Scientist: The site on the ribosome-associated translation inhibitor RaiA from Christiangramia is mostly β-strand, with aromatic and aliphatic side chains lying among charged ones. How does a nanobody cover the greasy parts without stranding the polar groups?

The target is: MLAQIQFVKIPTSEALTTYTQNKLKKLTDRFEMINSIDVYFKLENDPGGTGKICEIECSIPGTKVFAATSQHYYEHAVKIALAEIEKQLKKRKAVMMAH

The starting nanobody is: QVQLVETGGGLVQAGGSLRLSCAASGNIFRFARMGWFRQAPGKQRELVAAIYTGGSTKYADSVKGRFTISRDNTKGSVYLQMNSLKPEDTAVYYCAAPGFGPGGLAYDYWGRGTQVTVSS

Modelled complex:
Amino acid sequence: MLAQIQFVKIPTSEALTTYTQNKLKKLTDRFEMINSIDVYFKLENDPGGTGKICEIECSIPGTKVFAATSQHYYEHAVKIALAEIEKQLKKRKAVMMAH
Amino acid sequence: QVQLVETGGGLVQAGGSLRLSCAASGNIFRFARMGWFRQAPGKQRELVAAIYTGGSTKYADSVKGRFTISRDNTKGSVYLQMNSLKPEDTAVYYCAAPGFGPGGLAYDYWGRGTQVTVSS
Repeated sequence: MLAQIQFVKIPTSEALTTYTQNKLKKLTDRFEMINSIDVYFKLENDPGGTGKICEIECSIPGTKVFAATSQHYYEHAVKIALAEIEKQLKKRKAVMMAH
Repeated sequence: QVQLVETGGGLVQAGGSLRLSCAASGNIFRFARMGWFRQAPGKQRELVAAIYTGGSTKYADSVKGRFTISRDNTKGSVYLQMNSLKPEDTAVYYCAAPGFGPGGLAYDYWGRGTQVTVSS
């Protein structure tokens, strides 16, 4: 409802969806200014096996914050991308409260 | 809005070196990978090198061992170190990044390019 998870030209995964939804809930519980979250899972074949891509777009009042990463495992990509989103949200929250 | 700006091109003698830089406006953390492409006159644009946030790199066979791609997340920049340059490396070099969201893996953002000319 607040969040959408899409598997872009790759098979869906119920386990990954559930894992990701749980992580997104923790984020939305901490940051009330989030309007919506879009998550995209992609796969690129690369020689190092790090082609498991997670992209996260988080809409907040007046702007959007983005993170994307390519890792060996989708769950790891989710954790890294969300950590970067959280960092950006903390920065935006501090700016909003300074006024 | 994403802007990519290449610098570092120029004229160099065969056997020489150049270092190309690509500055990404905004937040480089929105890109899971970035690439360098080149296009010589009358030829199709080709991937030269790509770098992934997980640490992997990919190179065209024609540049392996001579070119090195790297990424500096602090500066928001991607580099292409080009050593042992040959006349056939002469081309316009483009920095590129993928589009975000449902469009798949296509490279949607492109710089204007920087000319590299290798004289014999």

Colleague: We can compare mutants with the template, the best design so far, numbering each chain sequentially rather than by an antibody scheme. Every structure and outcome here is a computed prediction, not a measurement.

Scientist: Take P102Y. The binder's Pro102, in CDR3, rests against the target's Tyr40. What does a tyrosine do there?

Colleague: Computed binding goes down. Tyr102 still meets Tyr40 and adds packing and a hydrogen bond with the target's Gln6, but CDR1 loses some contacts. Proline may hold the loop in a shape that matters more than the added reach.

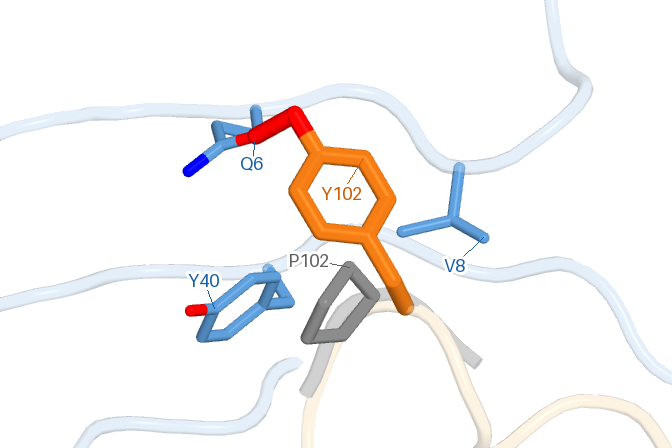
P102Y near target Gln6, Val8 and Tyr40, with the old side chain gray, the new one orange and target residues blue. Here and below, any dashes link polar atoms that lie close in one sampled model; the text counts only contacts that most of the models share.

Scientist: What about F29L+F100L? In CDR1, Phe29 lies against the target's Glu84 and makes a backbone hydrogen bond with its Ala68. In CDR3, Phe100 covers target Tyr40, Glu55, Ile56, Glu57 and Phe66.

Colleague: The mutant ranks about the same, so the template stays. Leu29 keeps the same contacts, while Leu100 retains Tyr40, Glu55 and Phe66. Smaller hydrophobic groups seem adequate here, though pairing them hides their separate effects.

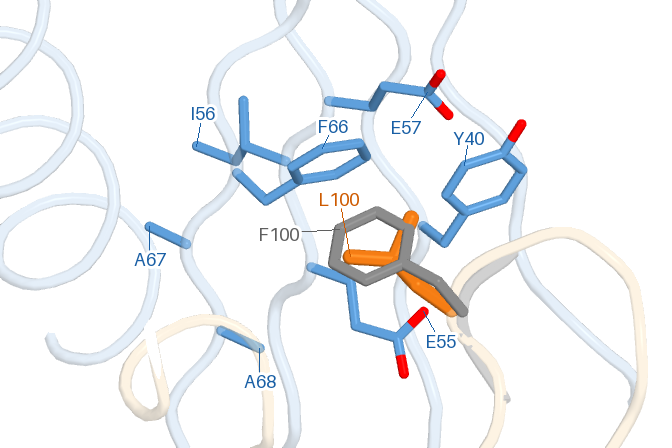
F100L with target Tyr40, Glu55, Ile56, Glu57 and Phe66.

Scientist: And G101E? The backbone of the binder's Gly101 hydrogen-bonds to the target's Lys42 and Glu55.

Colleague: Predicted affinity decreases sharply, and no reliable binding geometry emerges. I infer that a side chain is hard to accommodate where the backbone comes so close to the target.

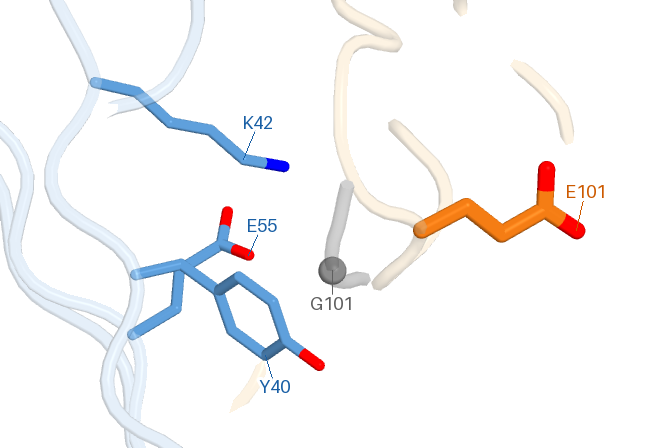
G101E with target Tyr40, Lys42 and Glu55.

Scientist: How does N27R fare? Asn27, in CDR1, hydrogen-bonds to Gln88 on the target's helix.

Colleague: Computed binding is essentially unchanged. Arg27 forms a salt bridge with target Glu57, and other contacts appear, but the binder's Phe29 and Arg30 lose their hold. The gains and losses seem to cancel, and we keep asparagine.

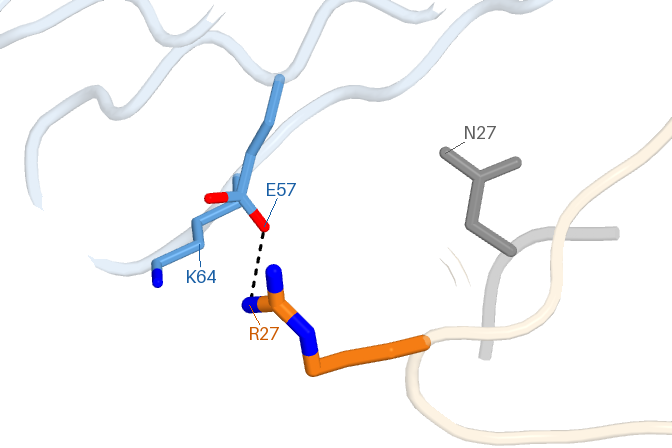
N27R with target Glu57 and Lys64, the old binder laid onto the new pose.

Scientist: Then R33P. The binder's Arg33, also in CDR1, packs against the target's Glu44 and forms a salt bridge with it.

Colleague: It ranks level with the template, which stays. Pro33 touches Glu44 without the charge pairing. Binder Phe29 and Arg30 lose contacts, while Ile28, Tyr52 and Thr53 gain some. The salt bridge appears dispensable, perhaps because the loops readjust.

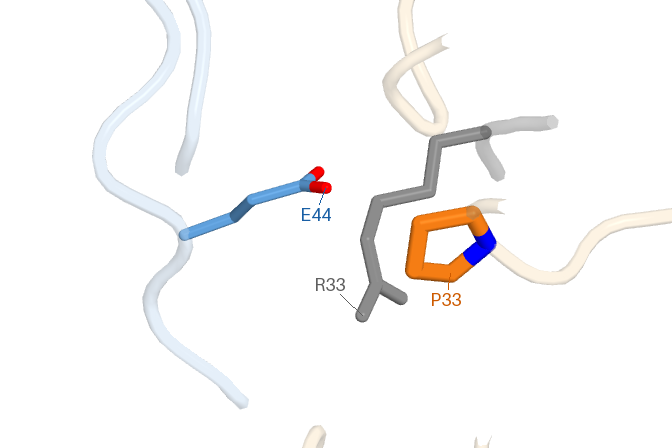
R33P beside target Glu44.

Scientist: What happens with T53S? Thr53, in CDR2, packs and hydrogen-bonds with target Thr69 and also bonds to the backbone of target Ser70.

Colleague: Predicted affinity holds steady, so threonine stays. Ser53 keeps the hydrogen bonds and gives up the packing, suggesting that the hydroxyl matters more than the methyl.

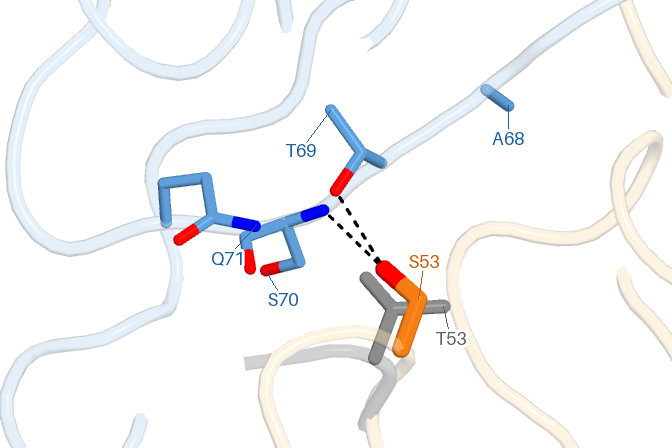
T53S with target Ala68, Thr69, Ser70 and Gln71.

Scientist: Next door is G54L. The binder's Gly54 makes a backbone-to-backbone hydrogen bond with the target's Ser70.

Colleague: That replacement is expected to reduce affinity. The bond disappears, and Leu54 only grazes target Gln71. Glycine can adopt backbone angles that other residues find costly, and this turn may need them.

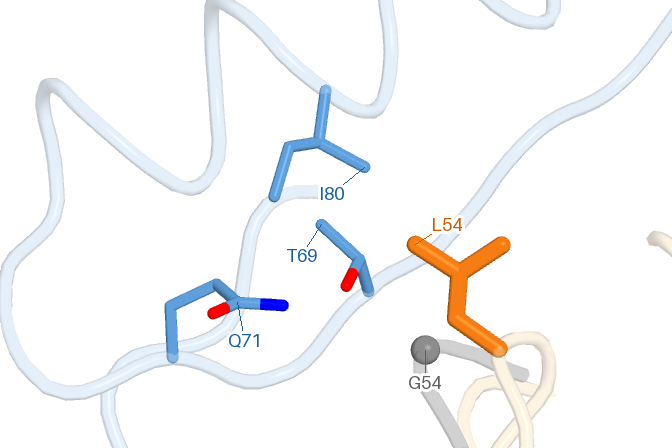
G54L with target Thr69, Gln71 and Ile80, the old binder laid onto the new pose.

Scientist: Consider F100P, at the CDR3 phenylalanine that spans the target surface from Tyr40 to Phe66.

Colleague: The mutant ranks worse. Pro100 makes only glancing contact with target Lys42 and Glu55. Proline probably lacks the reach of phenylalanine or leucine, and it also constrains the backbone beside the binder's Gly101.

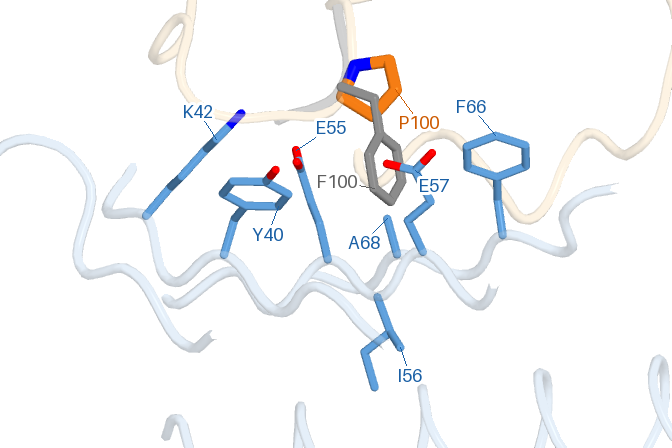
F100P with target Tyr40, Lys42, Glu55, Glu57 and Phe66.

Scientist: How about G54R, again at the CDR2 glycine that pairs with the backbone of target Ser70?

Colleague: Computed binding falls. Arg54 reaches target Ile80, but the backbone pairing goes, as does the bond from binder Thr53 to Ser70. With leucine and arginine both costing the pairing, the likely problem is fitting a large side chain into this turn.

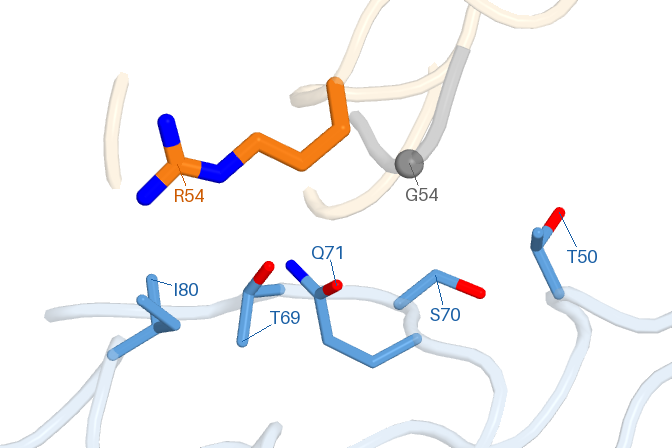
G54R with target Thr69, Ser70, Gln71 and Ile80.

Scientist: And Y52Q+G104Q? Tyr52, in CDR2, hydrogen-bonds to target Glu44 and lies against Glu44, Asp46 and Ser70. In CDR3, the backbone of Gly104 bonds to target Lys42.

Colleague: Predicted affinity decreases. Gln52 keeps Ser70 and bonds to target Thr50, but leaves the acidic residues. Gln104 touches target Lys9 and loses the Lys42 bond. Either replacement could be responsible.

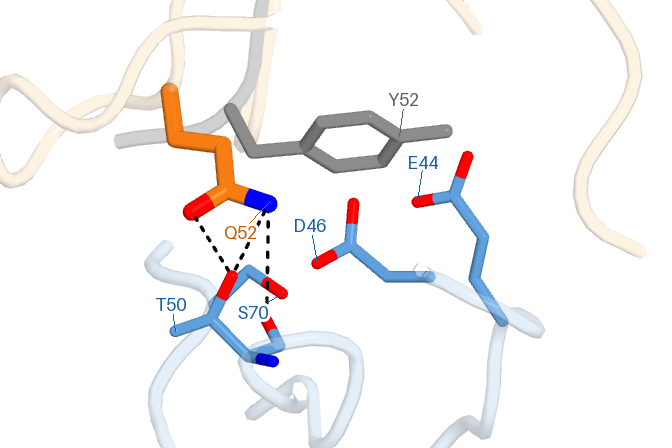
Y52Q with target Glu44, Asp46, Thr50 and Ser70.

Scientist: What about A32V? The binder's Ala32, in CDR1, sits against target Ile53, Ala68, Thr69 and Ser70.

Colleague: Computed binding goes up, and this mutant becomes the template. Val32 touches the same residues, and its extra methyl groups plausibly fill the space more snugly. The binder's Thr53 trades its bonds to Thr69 and Ser70 for one to the backbone of target Ala68. Binder Lys58 also gains a salt bridge with target Asp46, and Asn27 meets target Phe66.

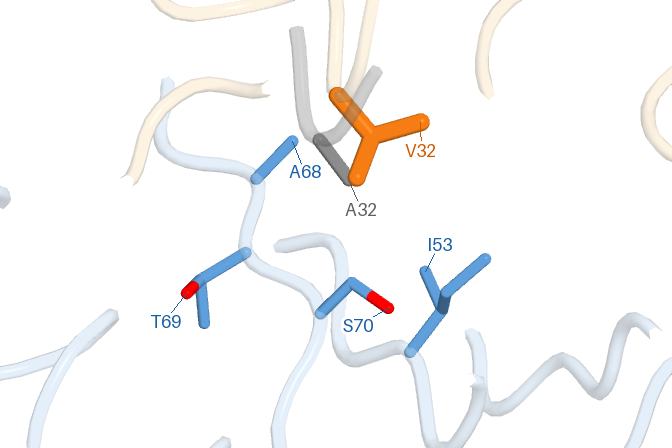
A32V with target Ile53, Ala68, Thr69 and Ser70.

Scientist: Suppose we make T53S on this template, where the binder's Thr53 bonds to the backbone of target Ala68.

Colleague: Here it is expected to enhance affinity, and it joins Val32 in the template. Ser53 keeps the same bond, so the contacts don't explain the gain. The methyl may fit less comfortably once valine is present, which would account for the neutral result beside alanine.

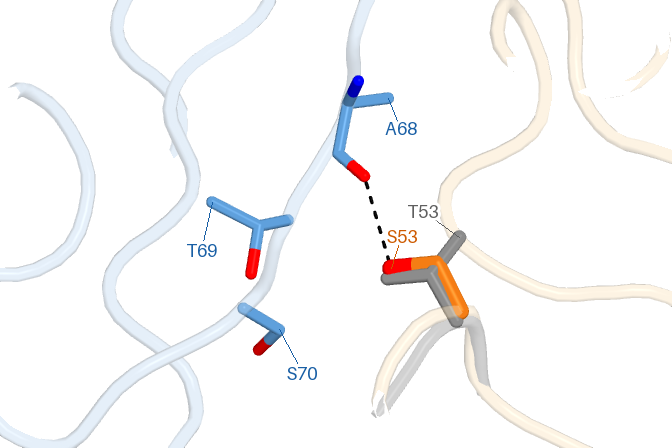
T53S with target Ala68, Thr69 and Ser70.

Scientist: Now G101Y, at the CDR3 glycine whose backbone bonds to target Lys42 and Glu55?

Colleague: It ranks far worse. Tyr101 lies against target Gln6, Val8 and Tyr40 and hydrogen-bonds to Gln6, but the original backbone bonds are gone. As with glutamate, a side chain seems to prevent the loop's close approach.

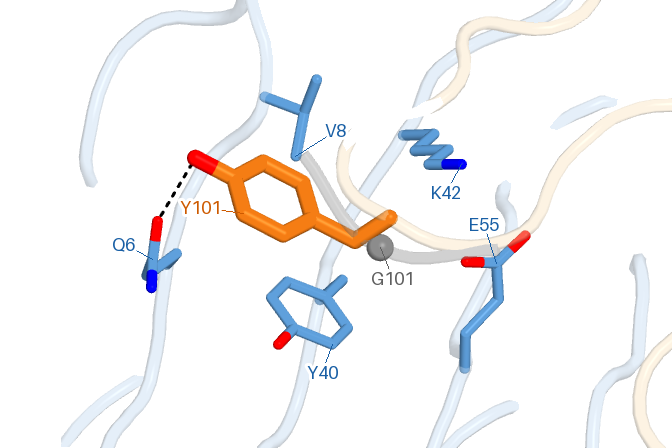
G101Y with target Gln6, Val8, Tyr40, Lys42 and Glu55.

Scientist: What does F100L+D108R do? Phe100 still covers the target patch around Tyr40 and Phe66, while Asp108, also in CDR3, has no lasting contact with the target.

Colleague: Predicted affinity increases, and both replacements enter the template. Leu100 touches only Tyr40 and Glu55, and Arg108 makes no persistent contact either, so the contacts offer no explanation. Reversing the charge might suit the site's acidic residues or alter the loop's shape, but neither replacement can take the credit alone.

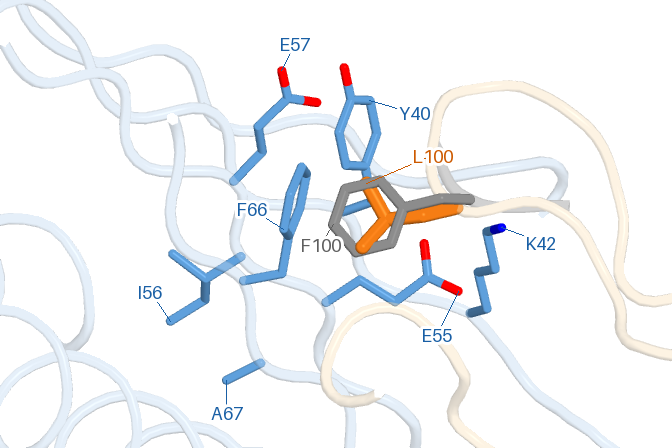
F100L with target Tyr40, Lys42, Glu55, Glu57 and Phe66.

Scientist: And F29L by itself? The binder's Phe29 now packs against target Gln88 as well as Glu84, and keeps its backbone bond to Ala68.

Colleague: Computed binding goes down, so phenylalanine stays. Leu29 retains Ala68 and Glu84 but misses Gln88, and the binder's Leu100 loses its packing on Tyr40 and Glu55. The ring may help seat the binder in this template. When leucine was tolerated in the earlier pair, there was no Gln88 packing to lose.

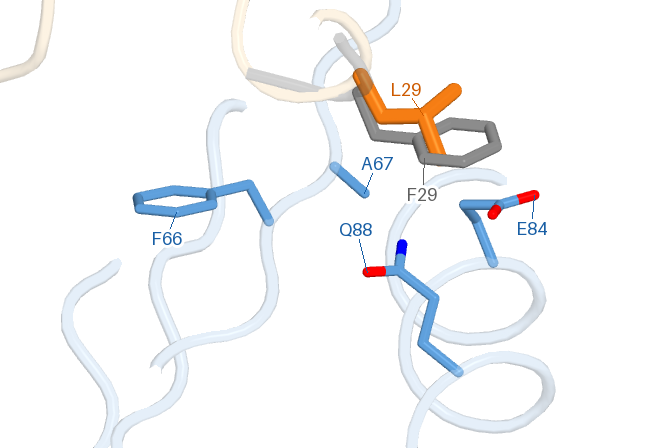
F29L with target Phe66, Ala67, Glu84 and Gln88.

Scientist: What of G101R? The binder's Gly101 still bonds through its backbone to target Lys42 and Glu55.

Colleague: Predicted affinity drops steeply, with no dependable placement of the binder. Acidic, aromatic and basic replacements all rank far worse here, which points to space or backbone shape rather than charge.

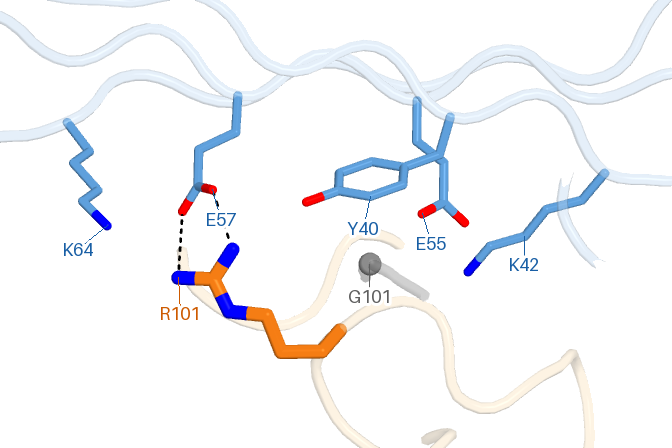
G101R with target Tyr40, Lys42, Glu55, Glu57 and Lys64.

Scientist: Which design comes out best overall?

Colleague: The one carrying A32V+T53S+F100L+D108R. It ranks far better than the start, and its interface is predicted with confidence.

Its sequence is: QVQLVETGGGLVQAGGSLRLSCAASGNIFRFVRMGWFRQAPGKQRELVAAIYSGGSTKYADSVKGRFTISRDNTKGSVYLQMNSLKPEDTAVYYCAAPGLGPGGLAYRYWGRGTQVTVSS

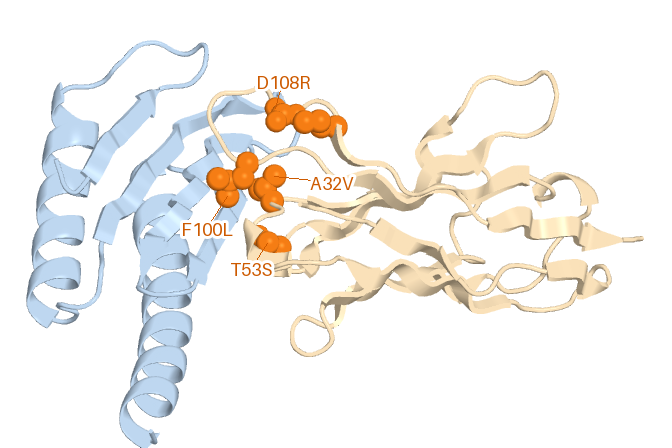
The whole final complex, with the target pale blue, the binder pale orange and the side chains that differ from the start as orange spheres.

Scientist: So what does this target want from a binder?

Colleague: The predictions favor a glycine-rich CDR3 whose backbone can bond to target Lys42 and Glu55, above all through Gly101. Around it, they favor leucine or phenylalanine at binder position 100 and proline at 102, both against target Tyr40. Leu100 comes paired with Arg108 in the best design, and binder Leu105 covers target Lys42, Glu44 and Ile53.

In CDR1, they favor a compact valine at 32 against target Ile53 and the strand from Ala68 to Ser70, and an aromatic Phe29 against the helix at Glu84 and Gln88. In CDR2, a small hydroxyl-bearing Ser53 suits the target's Ala68 backbone. Binder Tyr52 and Arg33 meet target Glu44, and Lys58 meets target Asp46, though the Arg33 salt bridge looks optional.

They argue against large side chains at binder positions 54 and 101, proline at 100 and tyrosine at 102. Above all, avoid gaining side-chain contacts at the cost of the CDR3 backbone's close fit to the target.